Side-chain replacements in an antibody Fv against a GIN domain protein

The target is an auto-transporter adhesin head GIN domain-containing protein from Flavobacteriales, possibly just one domain of it. The site consists mostly of loops, with a helical stretch and a little strand.

Target sequence: MKTLKILMLLLATVSANLFAQRTIQFGKFTDKDGYPVKGTSFERGFEKQIIVNSYLVSNGNSVTITIPNSPAVNAFQSIVNSKFALQNGEISIVQIQAERKAVSQKIQMTAIKVTSVQLGDGTATIVLEPATLDNVYTGMNGNTR

Starting antibody Fv: VH: QVQLQESGPGLVKPSETLSLTCTVSGFSLTLNDGHWVRQAPGKGLEWLGVIFSGDLPHYNTPFTSRLTISVDTSKNQFSLKLSSVTAADTAVYYCARLEGGDEPHWGQGTLVTVSS VL: EIVLTQSPDFQSVTPKEKVTITCRASQSVDSDLHWYQQKPDQSPKLLIKHASTLESGIPSRFSGSGSGTDFTLTINSLEAEDAATYYCQQDDGDVYTFGQGTKLEIK

Modelled complex:
């Protein structure tokens, strides 16, 4: 009896923490003509940004992202292995706890070549080769209100 | 040739559910968006919502409790259900593809009348 | 919600005259403002995308300008077939919105 009550309390506590705390990443890109590459985010403060499911920064500043299937994938596909580049890109790493959002890191890129677009089940994996890449850290919990 | 076509009942009784289907051709809903927009007689355009292929709907604020948009990529169809309708929901309903960089594409619209 | 307010609501215009329609957004939409034409019993037709880019197949008498909150659609020499209702539309926010419309009639 007491062991089951303790387990139920622990499960409730873990569940509350999982719903109240999460990390999410957003991508904000401009195409070769300077127009926004619209994503599917409806998160407040990140509306119409690209939801980034995962990212990897490799040696030589290559960046691999996985994003949901969406019209944004077409924008990347249209310039894959071409002479064209995205003008700007930014990946924001965001901590979300209840309604509070804090950007803990930004990965800022310019003149971004696209070298691969591979479609998976419900997602696309995109390899980016920016001319410049800067990591920007905004401190613990950021400063967004 | 990109084409969207609305289908469903033209008459719906008050308090019932309005149900429409948009059948698309010339593109796949896998990498595209499905929008619903309506226009009451003599009035302006009103955006209802969007769905993306990952079953990611987003609704205009007044409709969040009554509106459901769903997608079936295997049939190249997306749909609208609007519950608890009143005469104020009488309108021409359009389905549309509005994202993707190309020219937007609209269906021809279908009039739905809410009446006893 | 981003409210788009058009001016005027209605205008009766002599052919060949210049027509100006304005759209004011309640907050900045950068250049994510588009102009549609709708004739009776027809679907909306895109004229101008991203504030100033003329859509393919649209006559050069149509032009758009502005950024942020204040936008203008111009018809430099009105033709009879331009009698229609014109809407501005934004897609910068999470909710798409349209202006209330501007009806143009030919005298």
């Amino acid at each position: 009896m007491k062991t089951l009550k303790i387990l139920m309390l622990l499960l409730a506590t873990v569940s509350a923490n999982l719903f109240a705390q999460r990390t999410i990443q957003f991508g904000k890109f401009t195409d070769k003509d300077g127009y926004p590459v619209k994503g599917t985010s409806f998160e407040r403060g990140f509306e119409k940004q690209i939801i980034v499911n995962s990212y990897l920064v490799s040696n030589g500043n290559s960046v691999t992202i996985t994003i949901p299937n969406s019209p944004a994938v077409n924008a990347f596909q249209s310039i894959v292995n071409s002479k064209f580049a995205l003008q700007n890109g930014e990946i924001s790493i965001v901590q979300i706890q209840a309604e509070r959002k804090a950007v803990s890191q930004k990965i800022q890129m310019t003149a971004i070549k696209v070298t691969s677009v591979q479609l998976g089940d419900g997602t696309a994996t995109i390899v980016l080769e920016p001319a410049t890449l800067d990591n920007v850290y905004t401190g613990m919990n950021g400063n967004t209100r | 040739q990109v084409q969207l076509q609305e289908s469903g009942p033209g008459l719906v009784k008050p308090s019932e559910t309005l149900s429409l289907t948009c059948t698309v051709s010339g593109f796949s809903l896998t990498l595209n968006d499905g929008h619903w927009v309506r226009q009451a007689p003599g009035k302006g355009l009103e955006w209802l919502g969007v769905i993306f292929s990952g079953d990611l709907p987003h609704y205009n604020t007044p409709f969040t409790s009554r509106l459901t948009i769903s997608v079936d990529t295997s049939k190249n169809q997306f749909s609208l259900k609007l519950s608890s309708v009143t005469a104020a929901d009488t309108a021409v309903y359009y389905c549309a593809r509005l994202e993707g960089g190309d020219e937007p594409h609209w269906g021809q619209g279908t009039l739905v009348t809410v009446s006893s | 919600e981003i409210v788009l307010t058009q001016s005027p609501d209605f205008q009766s215009v002599t052919p060949k005259e210049k027509v100006t329609i304005t759209c004011r957004a309640s907050q900045s939409v950068d250049s994510d403002l588009h102009w549609y034409q709708q004739k009776p019993d027809q679907s909306p037709k895109l004229l101008i995308k991203h504030a100033s880019t003329l859509e393919s197949g649209i006559p050069s008498r149509f032009s758009g300008s502005g950024s942020g909150t204040d936008f203008t659609l111009t018809i430099n020499s009105l033709e009879a077939e331009d009698a229609a209702t014109y809407y501005c539309q934004q897609d910068d926010g999470d909710v798409y919105t349209f202006g209330q419309g501007t009806k143009l009639e030919i005298k």

Numbering runs sequentially along each chain, without an antibody scheme. The structures and binding effects here are model predictions, so experiments might show something different.

What happens with light H50→S, in CDR-L2? It is expected to hurt badly. The histidine rests against target Y35, whereas the serine candidate cannot be placed reliably on the target. Serine is probably too small to replace that ring contact.

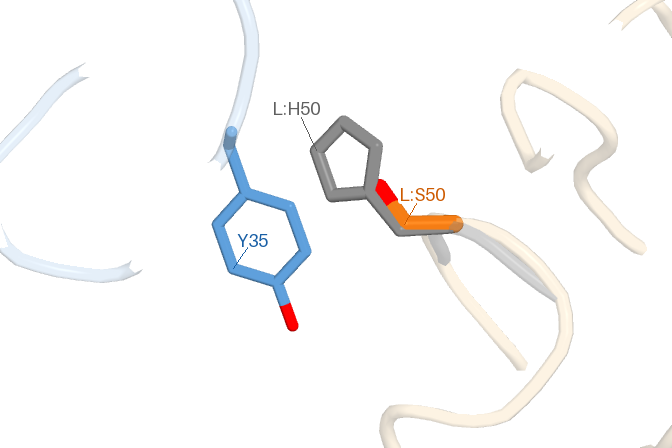
Light H50→S laid onto the earlier pose beside target Y35, with the old side chain gray, the new one orange and the target blue. In every panel, a dashed line is a polar contact in that particular model; a bond that most other predictions lack is treated as absent in the text.

How does heavy F52→V fare in CDR-H2? The expected harm is large. Phenylalanine lies against target T40 and P71, and with valine no dependable binding arrangement emerges. A short, branched side chain may fail to span that surface.

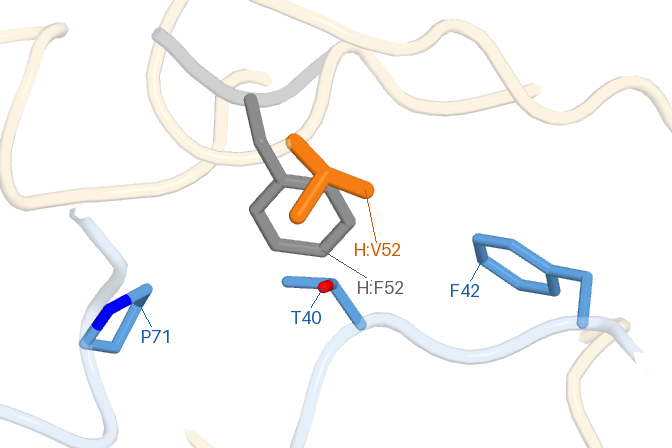
Heavy F52→V laid onto the earlier pose, with target T40, F42 and P71.

What about light D32→E, in CDR-L1? This is expected to help greatly, and the candidate becomes the running best. Glutamate keeps aspartate's salt bridge to target K38 and adds packing against target P36 and K38. Light D91 also gains a salt bridge to target K38 and a backbone hydrogen bond to target K48. The extra methylene plausibly lets the same charge sit more comfortably.

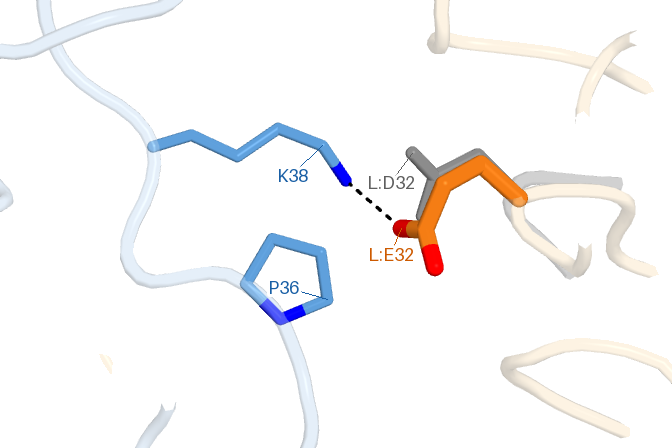
Light D32→E with target P36 and K38.

Does light Y96→L, in CDR-L3, change the picture? Predicted binding is about the same, so tyrosine stays. In the running best it leans on target K48, while leucine makes no lasting contact. That packing appears dispensable here.

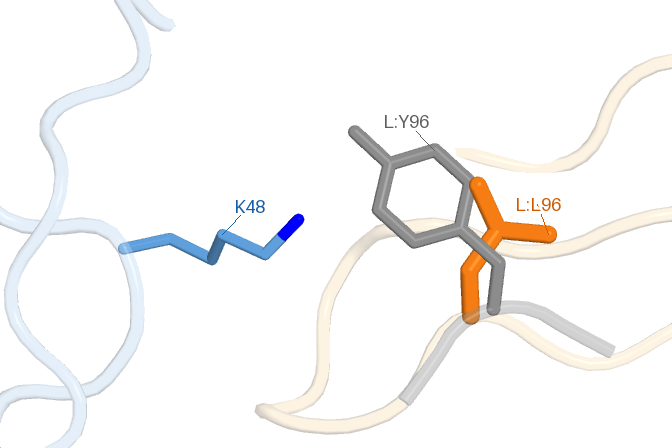
Light Y96→L with target K48.

What follows from heavy L31→I, in CDR-H1? The replacement is expected to hurt. Leucine sits against target N69, V73 and L119, with a backbone hydrogen bond to target N74. Isoleucine retains all this and adds packing with N74, while heavy D55 gains a hydrogen bond to target T40. The contacts do not explain the setback.

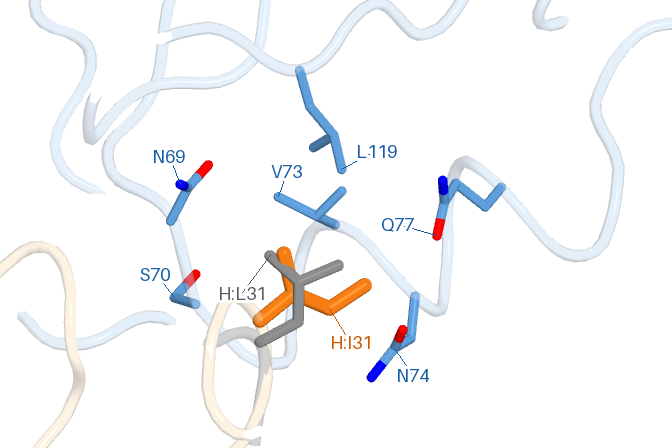
Heavy L31→I with target N69, V73, N74 and L119.

Where does heavy F52→M lead? Methionine is expected to hurt. In the running best, phenylalanine touches target T40, F42 and P71. Methionine loses P71, and light D91 and G93 lose their backbone hydrogen bonds to target K48. A flexible chain may brace the interface less well than a flat ring.

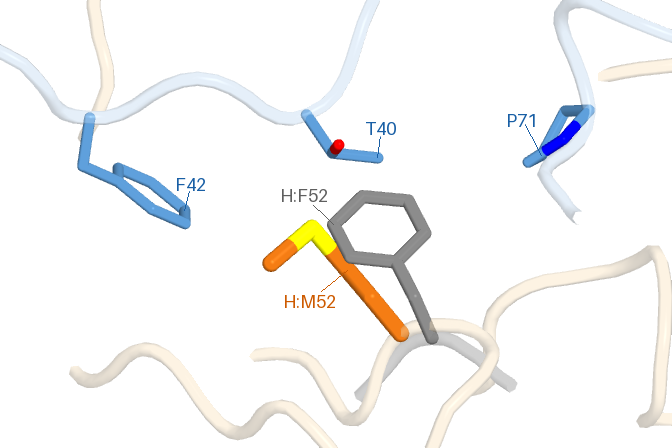
Heavy F52→M with target T40, F42 and P71.

And heavy L31→N? This candidate is expected to bind less well, so leucine remains. Asparagine keeps the backbone hydrogen bond to target N74 and adds another bond to it, but gives up the packing against target N69, V73 and L119. Taken with isoleucine, this suggests that leucine's particular shape matters alongside its nonpolar character.

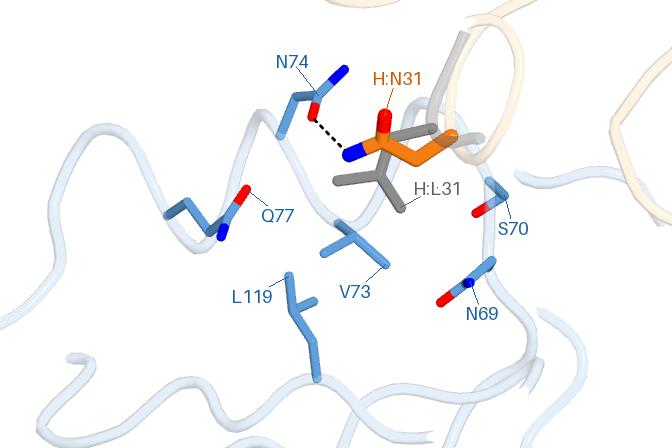
Heavy L31→N with target N69, V73, N74 and L119.

What does heavy F52→Y do? It is expected to help, and it joins light E32 in the running best. Tyrosine covers target T40, F42 and P71 just as phenylalanine does. Set beside valine and methionine, it points to a preference for an aromatic ring, though the unchanged contacts leave the hydroxyl's advantage unexplained.

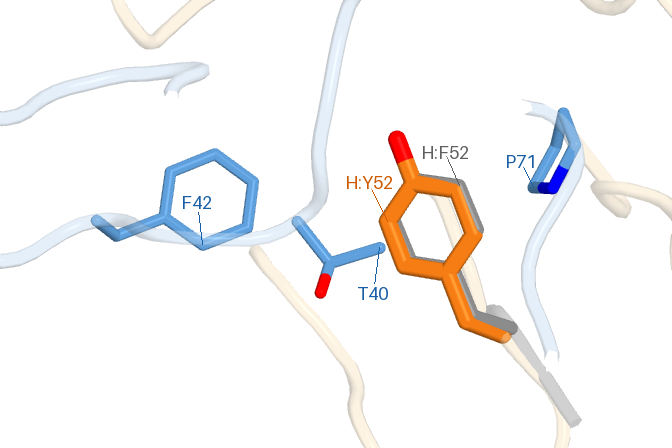
Heavy F52→Y with target T40, F42 and P71.

How about heavy T30→N, in CDR-H1? Little change is expected, and threonine is kept. It rests on target N69, whereas asparagine only grazes target N69 and S70. Close packing here seems to contribute little.

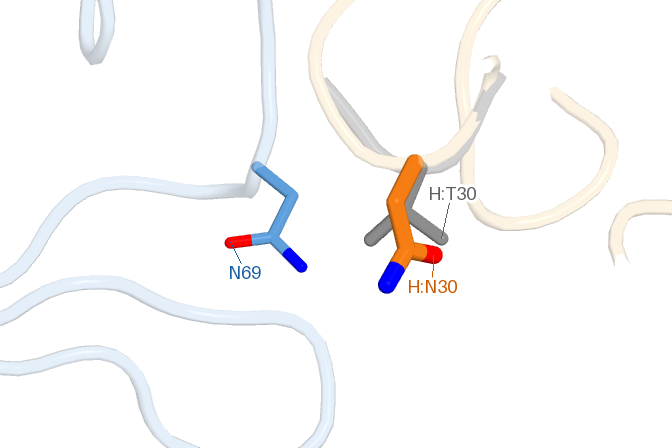
Heavy T30→N with target N69.

What comes of light G93→S, in CDR-L3? Serine is expected to help and is carried into the running best. Glycine makes a backbone hydrogen bond to target K48, which serine merely brushes. Light D91 also loses its backbone bond to that lysine, while light Y96 gains a hydrogen bond to it. Serine may restrain a flexible loop, but the contacts alone do not account for the gain.

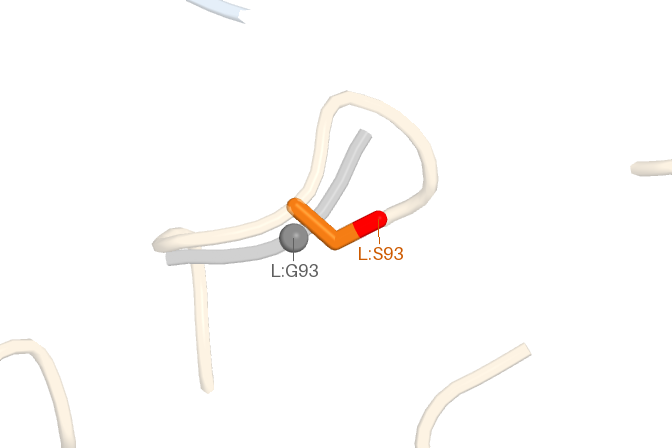
Close-up of light G93→S.

Next door, what is the effect of light D94→I? It is expected to hurt. Aspartate lies against target F42, E47 and K48. Isoleucine loses E47, and heavy Y52 loses touch with target F42. A branched, nonpolar side chain may suit this partly charged patch poorly and disturb its neighbors.

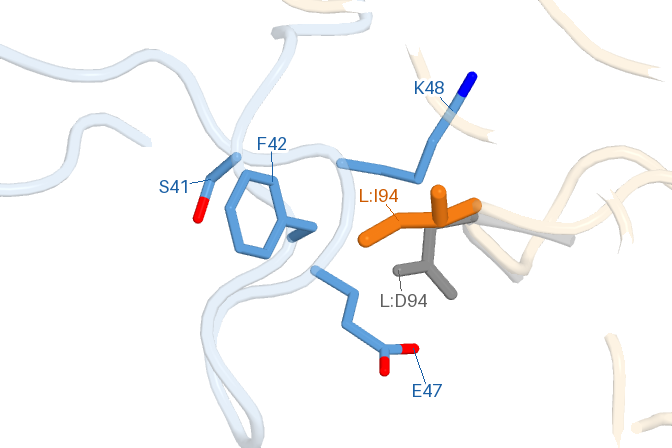
Light D94→I with target F42, E47 and K48.

Does heavy S53→H, in CDR-H2, make a difference? It is expected neither to help nor to hurt, so serine stays. Serine scarcely reaches target N69, while histidine settles against it. As at heavy position 30, closer contact with that asparagine appears to count for little.

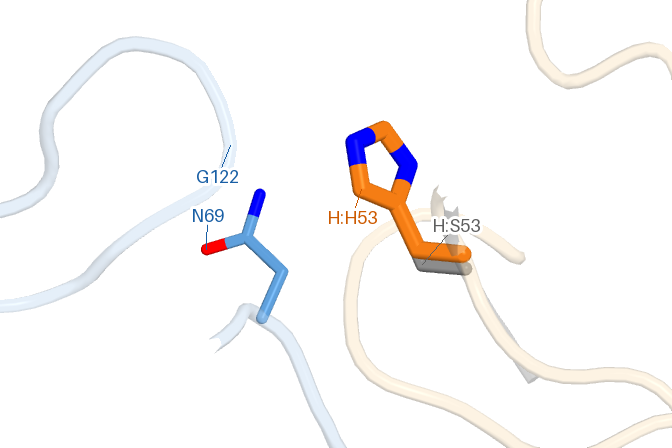
Heavy S53→H with target N69 and G122.

What happens with heavy H58→T, also in CDR-H2? This is expected to hurt severely. Histidine sits against target F42, but the threonine candidate has no trustworthy modelled placement. Losing contact between the rings is a possible cause.

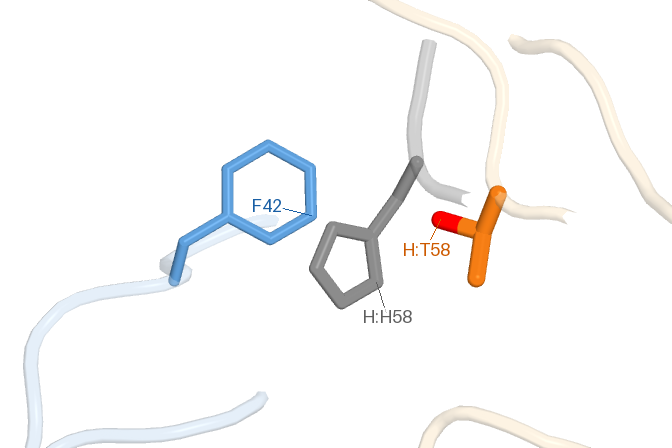
Heavy H58→T with target F42.

How does heavy H58→Y compare with the running best? Tyrosine too is expected to hurt greatly, and histidine is retained. Where histidine meets target F42, this candidate yields no reliable complex to inspect. A ring alone is apparently insufficient, and both replacements suggest a need for histidine's particular size or polarity.

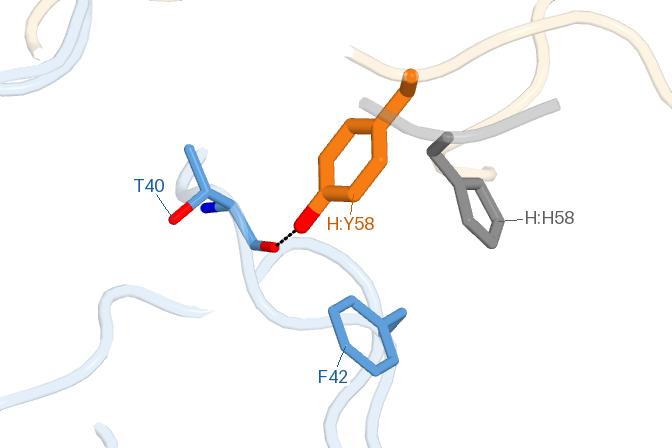
Heavy H58→Y with target T40 and F42.

The best design overall combines light D32→E, heavy F52→Y and light G93→S. It is predicted to bind far better than the start, with a confidently modelled interface.

Final antibody Fv: VH: QVQLQESGPGLVKPSETLSLTCTVSGFSLTLNDGHWVRQAPGKGLEWLGVIYSGDLPHYNTPFTSRLTISVDTSKNQFSLKLSSVTAADTAVYYCARLEGGDEPHWGQGTLVTVSS VL: EIVLTQSPDFQSVTPKEKVTITCRASQSVDSELHWYQQKPDQSPKLLIKHASTLESGIPSRFSGSGSGTDFTLTINSLEAEDAATYYCQQDDSDVYTFGQGTKLEIK

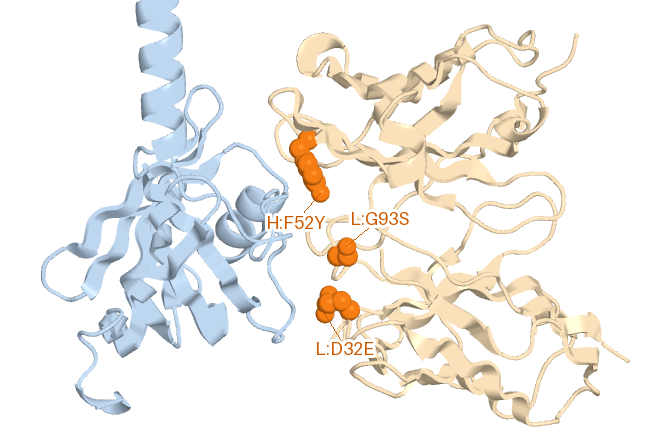
The whole final complex, with the target pale blue, the binder pale orange and side chains that differ from the start as orange spheres.

So what does this target want from a binder? The predictions favor acidic partners for its lysines: light E32 and D91 at target K38, and heavy E99 at target K48. Of these, only light position 32 is varied, and there glutamate is strongly preferred to the shorter aspartate. They also favor well-matched rings: light H50 against target Y35, heavy H58 against target F42, and an aromatic at heavy position 52, preferably tyrosine, across target T40, F42 and P71. Leucine is preferred at heavy position 31, beside target V73 and L119, as are serine and aspartate at light positions 93 and 94.

The predictions argue against trading those rings for small or flexible side chains, putting tyrosine at heavy position 58, using isoleucine or asparagine at heavy position 31, or placing isoleucine at light position 94. Heavy positions 30 and 53 and light position 96 tolerate the replacements tried. Throughout, a side chain's shape and chemistry seem to matter more to predicted binding than simply adding contacts.